Q: What is the target?

A: It is the UPF0235 protein HUU18_09860 from Phycisphaerae. The site spans strands, loops and helical residues, with prolines and glycines among charged side chains.

Q: The target sequence is: MGDKSGESRGDTRPGGCRIALRVVPGSRRDSIVGWLGERLKVKIAAPPQDGRANQGVIRLLARALGVSEKSVTIINGEHMPEKVVEIAGVDPAWARQRLEGEMSRG

The starting minibinder is: MSEKEERLERLKEIAKEEVKKRFGEYLDEDYIDDVMDKAFEENGLREGIKKGFKILKQASVNAYQSPELEEMLSELAEKGAEEVLEAVESQ

Folding the sequences together gives this model.
Amino acid sequence: MGDKSGESRGDTRPGGCRIALRVVPGSRRDSIVGWLGERLKVKIAAPPQDGRANQGVIRLLARALGVSEKSVTIINGEHMPEKVVEIAGVDPAWARQRLEGEMSRG
Amino acid sequence: MSEKEERLERLKEIAKEEVKKRFGEYLDEDYIDDVMDKAFEENGLREGIKKGFKILKQASVNAYQSPELEEMLSELAEKGAEEVLEAVESQ
Repeated sequence: MGDKSGESRGDTRPGGCRIALRVVPGSRRDSIVGWLGERLKVKIAAPPQDGRANQGVIRLLARALGVSEKSVTIINGEHMPEKVVEIAGVDPAWARQRLEGEMSRG
Repeated sequence: MSEKEERLERLKEIAKEEVKKRFGEYLDEDYIDDVMDKAFEENGLREGIKKGFKILKQASVNAYQSPELEEMLSELAEKGAEEVLEAVESQ
């Protein structure tokens, strides 16, 4: 007994897990489509003219990983289709595996 | 449906496919189809193509809130409208 790191998901680390994305708004549903090279392609159910794609990305990833939206930050590409997000408090391998399990769900 | 009406519907489908080739990496393809169908309904084929490209450019700029993309997307839309108009008018 004595190992406090028995569950890695709950550990908080500086920098967190980073995921590169390709983001396409205007879909009917949020969905995680699959890998496009090193980027996770996501579709966001936000009318494009509303400028809410970033909030949709945050909502989708937080829901898929079971974390607070406050844990998800867009750290690069705020105004580009290609973005990078950082997710606090999750193990990168766990997060990737969880997101892959969410593909084609919608 | 008359032969003219059938040809018009085929031209609209050709135009939509060409628009998606140009804007599909920025906007969902079903959204593009919806914009174009409405533009055709309100304006007819020729003006609908022009208006549809303008709407898609603005929607893309708004979606990413990207002044960095605006000039490129404006050029994409203007050139795309010319190319698609030429393609459908040569049918």

How are its mutants judged?

A: Structures and outcomes alike come from computer prediction, with nothing measured at the bench.

Q: Binder Leu69 rests against target Met80. What does leucine 69 to tyrosine do?

A: It is predicted to weaken binding. The ring lies against target Pro81 instead, and binder Ser66 loses its hydrogen bond to the target's His79 backbone. The extra bulk may displace the neighboring loop.

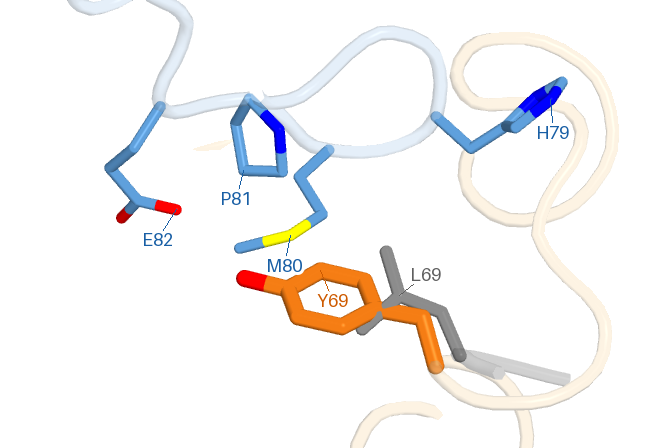
Leucine 69 to tyrosine, with the old side chain gray, the new one orange, and target His79, Met80 and Pro81 blue. Each close-up shows one of several predicted models, with close polar atoms joined by dashes; the discussion ignores those that don't recur across predictions.

Q: Binder Gln65 touches target Gly51 and hydrogen-bonds through its backbone to target His79. What about glutamine 65 to histidine?

A: This mutant comes out behind in the prediction. Histidine only grazes both partners, and binder Ser66 loses the same hydrogen bond, suggesting that the ring fits this loop poorly.

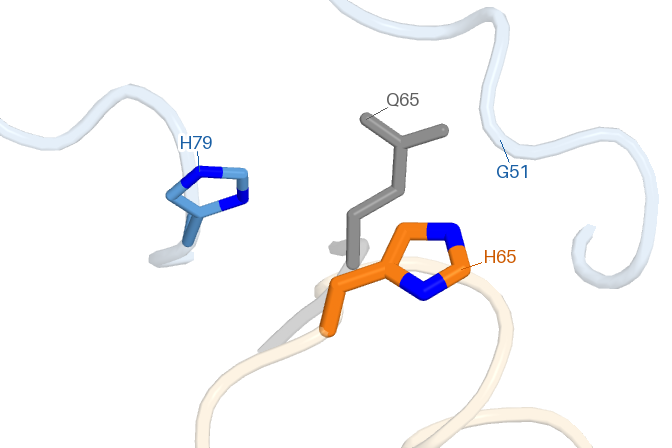
Glutamine 65 to histidine, beside target Gly51 and His79.

Q: Binder Asp28 forms a salt bridge with target Lys43, a backbone hydrogen bond with Pro25, and contacts with Gly26 and Ser27. And aspartate 28 to threonine?

A: Predicted binding weakens. Threonine keeps the backbone bond, touches target Val24 and hydrogen-bonds to the Gly26 backbone, but these gains apparently cannot make up for the lost salt bridge.

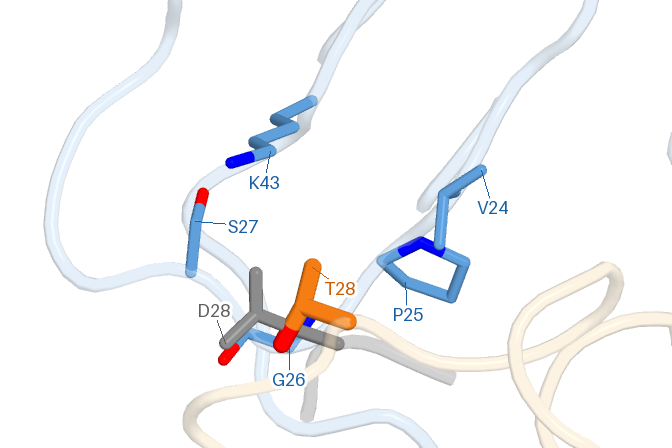
Aspartate 28 to threonine, near target Val24, Gly26 and Lys43.

Q: Binder Tyr64 sits against target Pro25, Met80 and Pro81, hydrogen-bonding to the Val23 backbone and to His79. How does tyrosine 64 to histidine fare?

A: It is predicted to strengthen binding and becomes the current lead. Histidine keeps those contacts except the Val23 bond. Binder Glu25 loses its salt bridge to target Arg22 and nears the target's like-charged Glu82, so the contacts do not explain the gain.

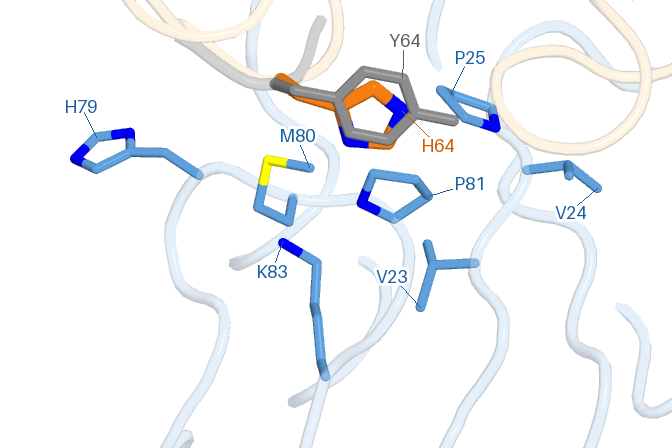
Tyrosine 64 to histidine, among target Val23, Pro25, Met80 and Pro81.

Q: Binder Gln58 has no steady target contact. What about glutamine 58 to lysine?

A: The prediction is about level, probably because lysine finds no steady partner either. The replacement is not kept.

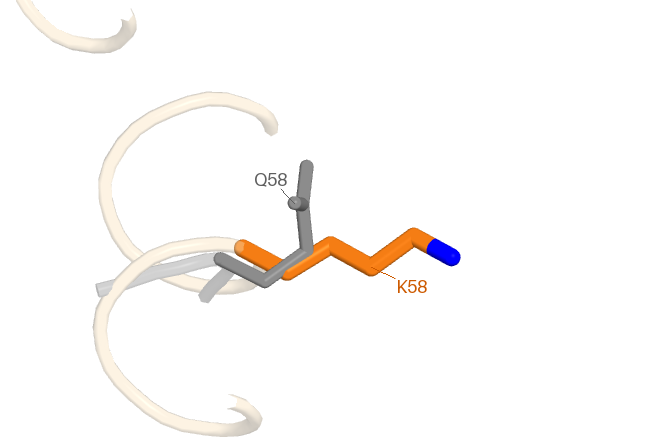
Glutamine 58 to lysine, with no target residue close enough to draw.

Q: Binder Ala63 nestles against target Pro25 and Pro48, sharing a backbone hydrogen bond with the latter. What follows from alanine 63 to asparagine?

A: The mutant falls far behind in the prediction, with no reliable placement on the target. A larger, polar group may not fit between the prolines.

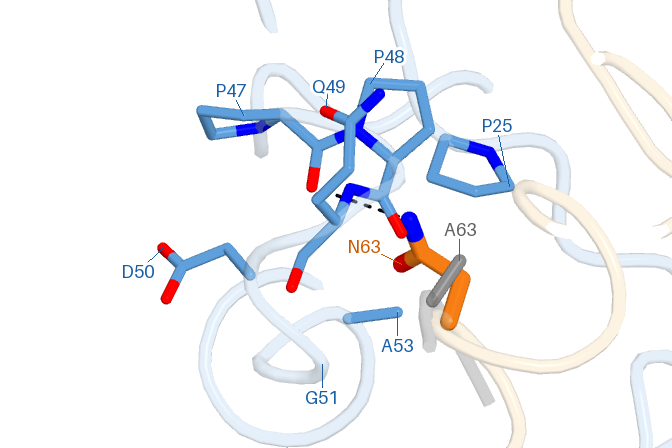
Alanine 63 to asparagine, near target Pro25 and Pro48.

Q: Consider tyrosine 31 to isoleucine, glutamate 68 to phenylalanine and leucine 69 to threonine together. On the target, the tyrosine touches Gly26 and Pro48, the glutamate grazes His79, and the leucine meets Met80.

A: Binding is predicted to weaken greatly. The binder's position is uncertain, and no single replacement can be blamed.

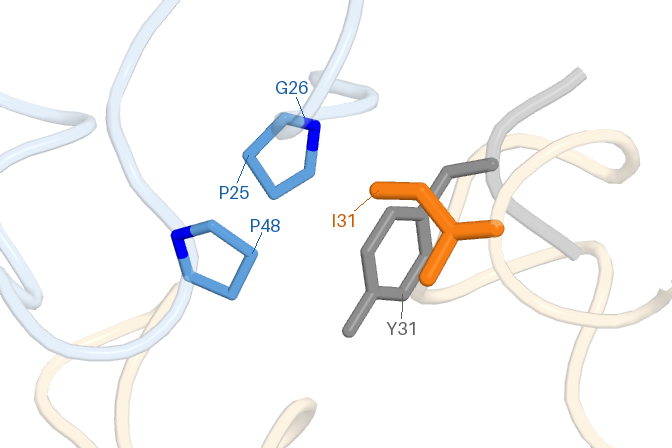
Tyrosine 31 to isoleucine, beside target Gly26 and Pro48.

Q: What of glutamate 25 to aspartate, aspartate 28 to leucine and alanine 59 to valine? The originals respectively sit near target Glu82, pair with Lys43 and brush Pro48.

A: This combination comes out far behind, without a dependable predicted arrangement. Leucine cannot form the salt bridge, which may contribute, though its effect is not isolated.

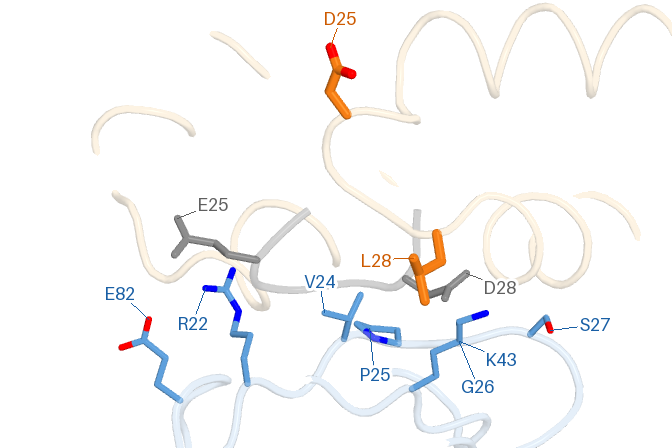
Aspartate 28 to leucine and glutamate 25 to aspartate, near target Arg22, Lys43 and Glu82.

Q: Back between target Pro25 and Pro48, what does alanine 63 to methionine do?

A: It weakens predicted binding. Methionine also reaches target Gly26 and Pro47, but the backbone bond to Pro48 disappears, as does binder His64's bond to target His79. Accommodating the longer chain probably shifts the binder's backbone.

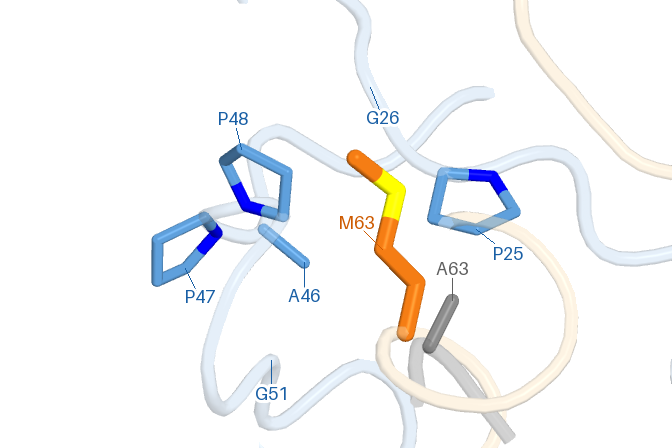
Alanine 63 to methionine, among target Pro25, Gly26, Pro47 and Pro48.

Q: How about glutamate 25 to leucine, leucine 27 to isoleucine and serine 66 to alanine? The originals respectively lie near target Glu82, touch Pro48 and hydrogen-bond to the His79 backbone.

A: Predicted binding is essentially unchanged, and the current lead stays. Binder Leu25 meets target Arg22, Ile27 retains its contact, and Ala66 touches target His79 without the hydrogen bond. Gains and losses may cancel.

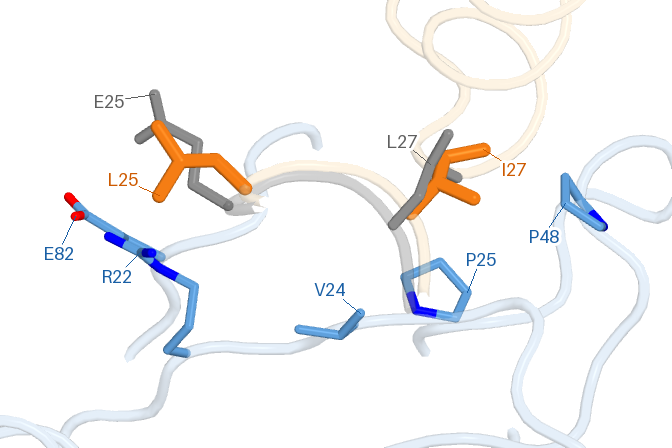
Glutamate 25 to leucine and leucine 27 to isoleucine, near target Arg22, Pro48 and Glu82.

Q: Binder His64 lies against target Pro25, Met80 and Pro81. What about histidine 64 to methionine?

A: The prediction puts it far behind and cannot place it reliably. This patch may prefer a flat ring to a flexible chain.

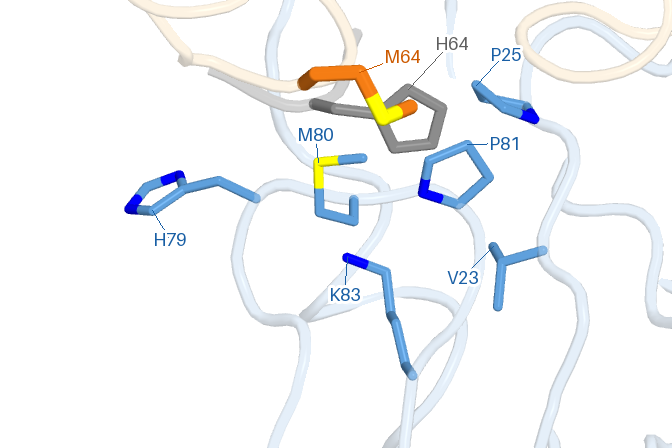
Histidine 64 to methionine, among target Pro25, Met80 and Pro81.

Q: And alanine 63 to isoleucine, at the contact with target Pro25 and Pro48?

A: Much weaker binding is predicted, with no trustworthy complex. Crowding seems likely, although methionine's milder loss suggests that shape and flexibility matter alongside size.

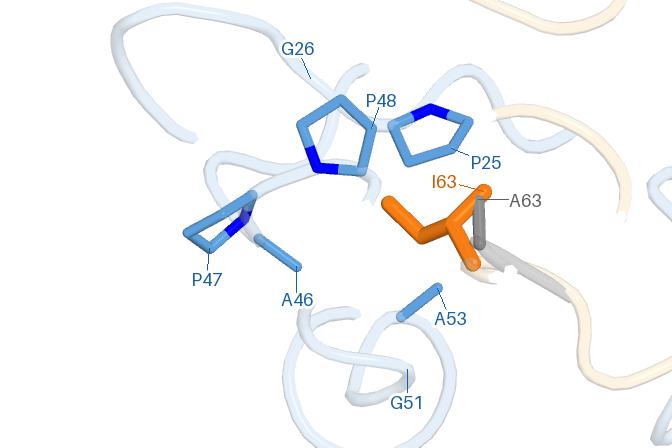
Alanine 63 to isoleucine, near target Pro25 and Pro48.

Q: Binder Leu27 leans on target Pro48. What happens with leucine 27 to tyrosine?

A: It comes out far behind in the prediction, its docking uncertain. The loop may lack room for a long aromatic side chain.

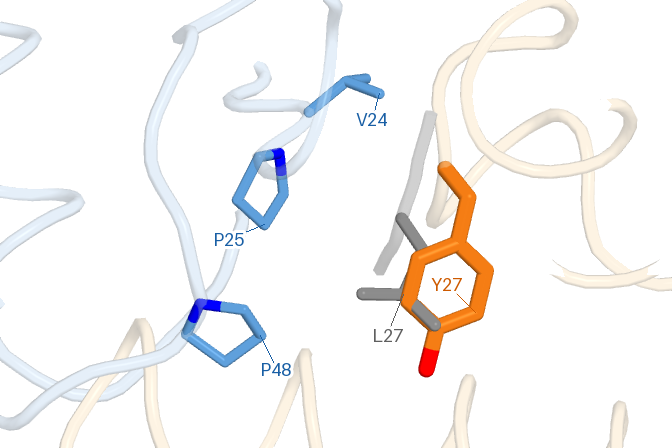
Leucine 27 to tyrosine, beside target Val24, Pro25 and Pro48.

Q: Binder Glu68 just brushes target His79. What about glutamate 68 to aspartate?

A: This is predicted to weaken binding. Aspartate has no steady target contact, and binder Ala63 stops touching target Pro25. Why so peripheral a change matters is unclear.

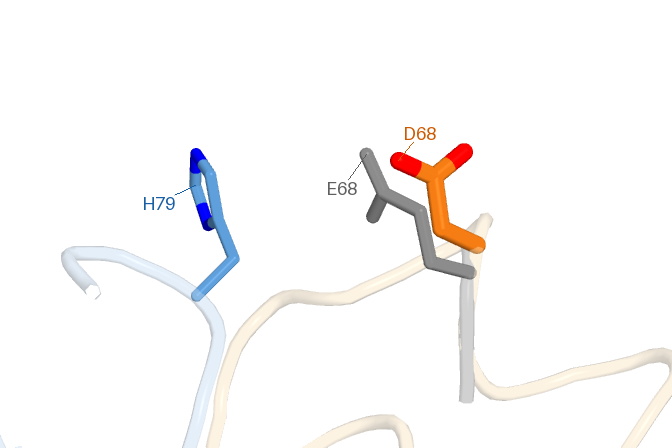
Glutamate 68 to aspartate, near target His79.

Q: And glutamate 68 to isoleucine, from that same light contact?

A: The prediction hardly moves, and the current lead stands. Isoleucine skims target Met80, so a negative charge seems unnecessary here.

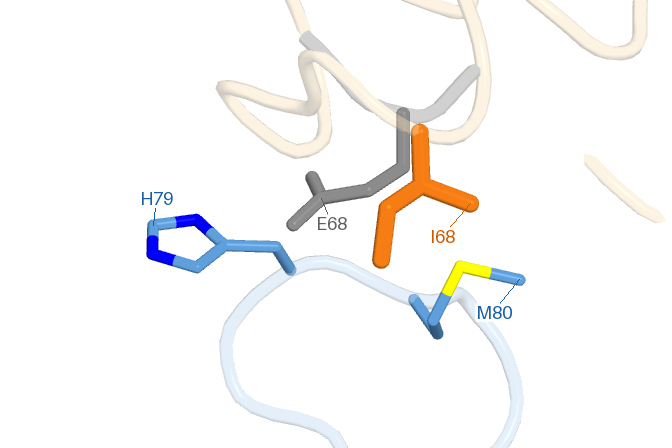
Glutamate 68 to isoleucine, near target His79 and Met80.

Q: What about tyrosine 31 to tryptophan, asparagine 62 to lysine and histidine 64 to phenylalanine? On the target, the tyrosine touches Gly26 and Pro48, the asparagine grazes Pro48, Gln49 and Gly51, and the histidine meets Pro25, Met80 and Pro81.

A: Together they are predicted to strengthen binding greatly, making this mutant the current lead. Binder Trp31 keeps the same partners, Lys62 rests against target Gln49, and Phe64 adds target Val23 and Ala53 to its contacts. Binder Glu25 regains its salt bridge with target Arg22, though binder Ala63 leaves target Pro25. Fuller nonpolar packing may help, but the credit cannot be divided among the replacements.

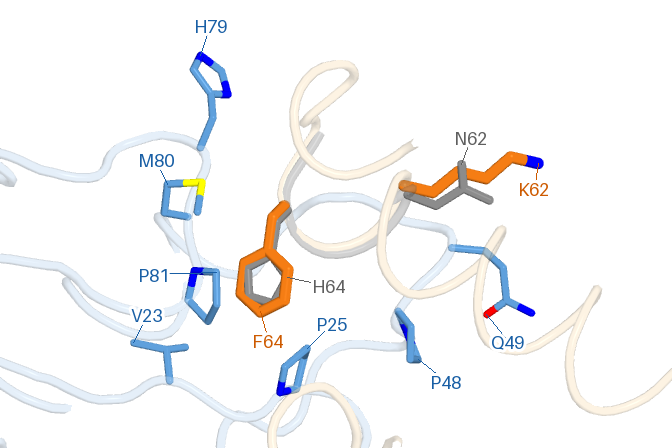
Histidine 64 to phenylalanine and asparagine 62 to lysine, near target Val23, Pro25, Gln49 and Met80.

Q: Consider glutamate 25 to isoleucine, phenylalanine 64 to glutamate and glutamate 68 to phenylalanine. The originals respectively pair with target Arg22, cover the patch around Pro25 and Met80, and graze His79.

A: Predicted binding drops sharply, leaving no credible placement. Losing a salt bridge and putting charge into a nonpolar patch could both contribute.

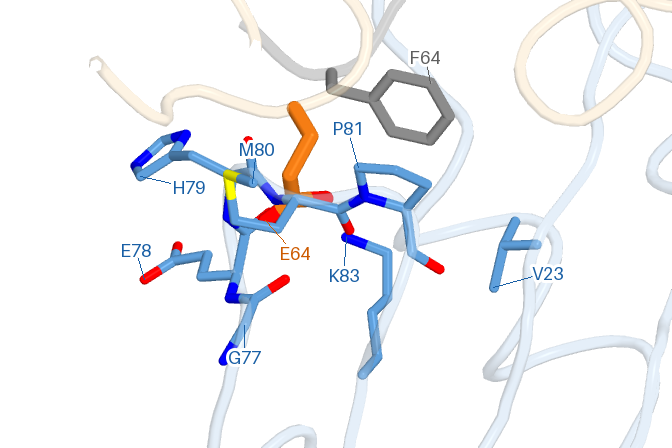
Phenylalanine 64 to glutamate, laid onto the earlier design's pose near target Val23, Met80 and Pro81.

Q: What of aspartate 28 to glutamine, phenylalanine 64 to glutamate and leucine 69 to tryptophan? The originals respectively pair with target Lys43, cover that same patch and touch Met80.

A: This mutant lands far behind in the prediction, its position unresolved. Glutamate at 64 is again a suspect, but lost charge at 28 and added bulk at 69 may also hurt.

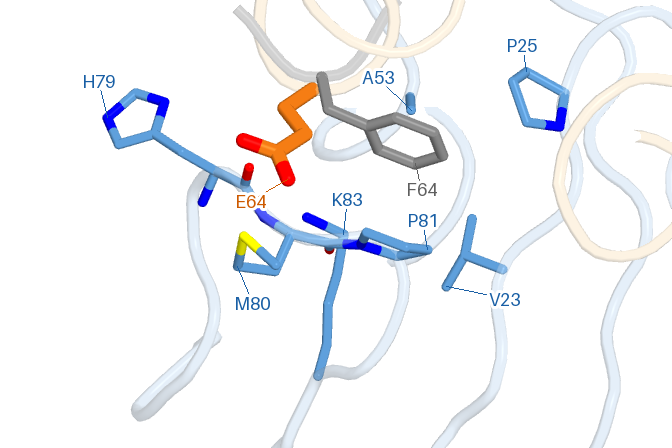
Phenylalanine 64 to glutamate, laid onto the earlier design's pose near target Pro25, Ala53 and Met80.

Q: Which design is best overall?

A: The one carrying tyrosine 31 to tryptophan, asparagine 62 to lysine and, by way of histidine, tyrosine 64 to phenylalanine. It comes out far ahead of the start, with a confidently predicted interface.

Its sequence is: MSEKEERLERLKEIAKEEVKKRFGEYLDEDWIDDVMDKAFEENGLREGIKKGFKILKQASVKAFQSPELEEMLSELAEKGAEEVLEAVESQ

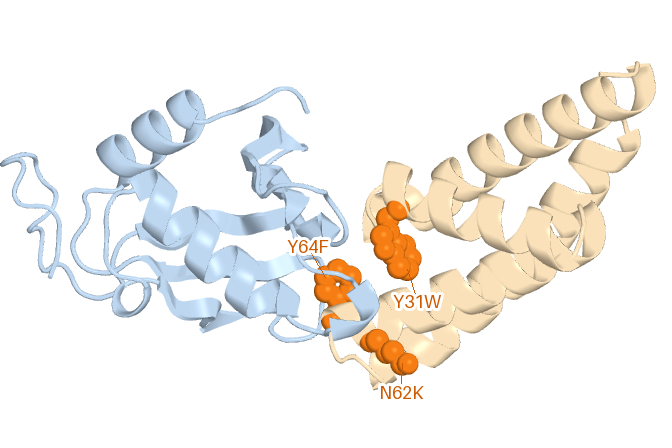
The final complex, with the target pale blue, the binder pale orange, and side chains that differ from the start as orange spheres.

Q: What does this target want from a binder?

A: The predictions favor a ring at binder position 64 against target Pro25, Met80 and Pro81, and a small alanine at 63, whose backbone bonds to target Pro48. The best combination has Phe64 with Trp31 over target Gly26 and Pro48, and Lys62 against target Gln49.

Around that center, they favor binder Asp28 paired with target Lys43, an aliphatic residue at 27 against target Pro48, Gln65 beside target Gly51, and Leu69 on target Met80. Binder Glu25 and Ser66 add polar contacts but appear more replaceable. The predictions argue against enlarging 63, putting a flexible or acidic chain at 64, removing the charge at 28, or introducing tyrosine at 27 or 69, histidine at 65 or aspartate at 68.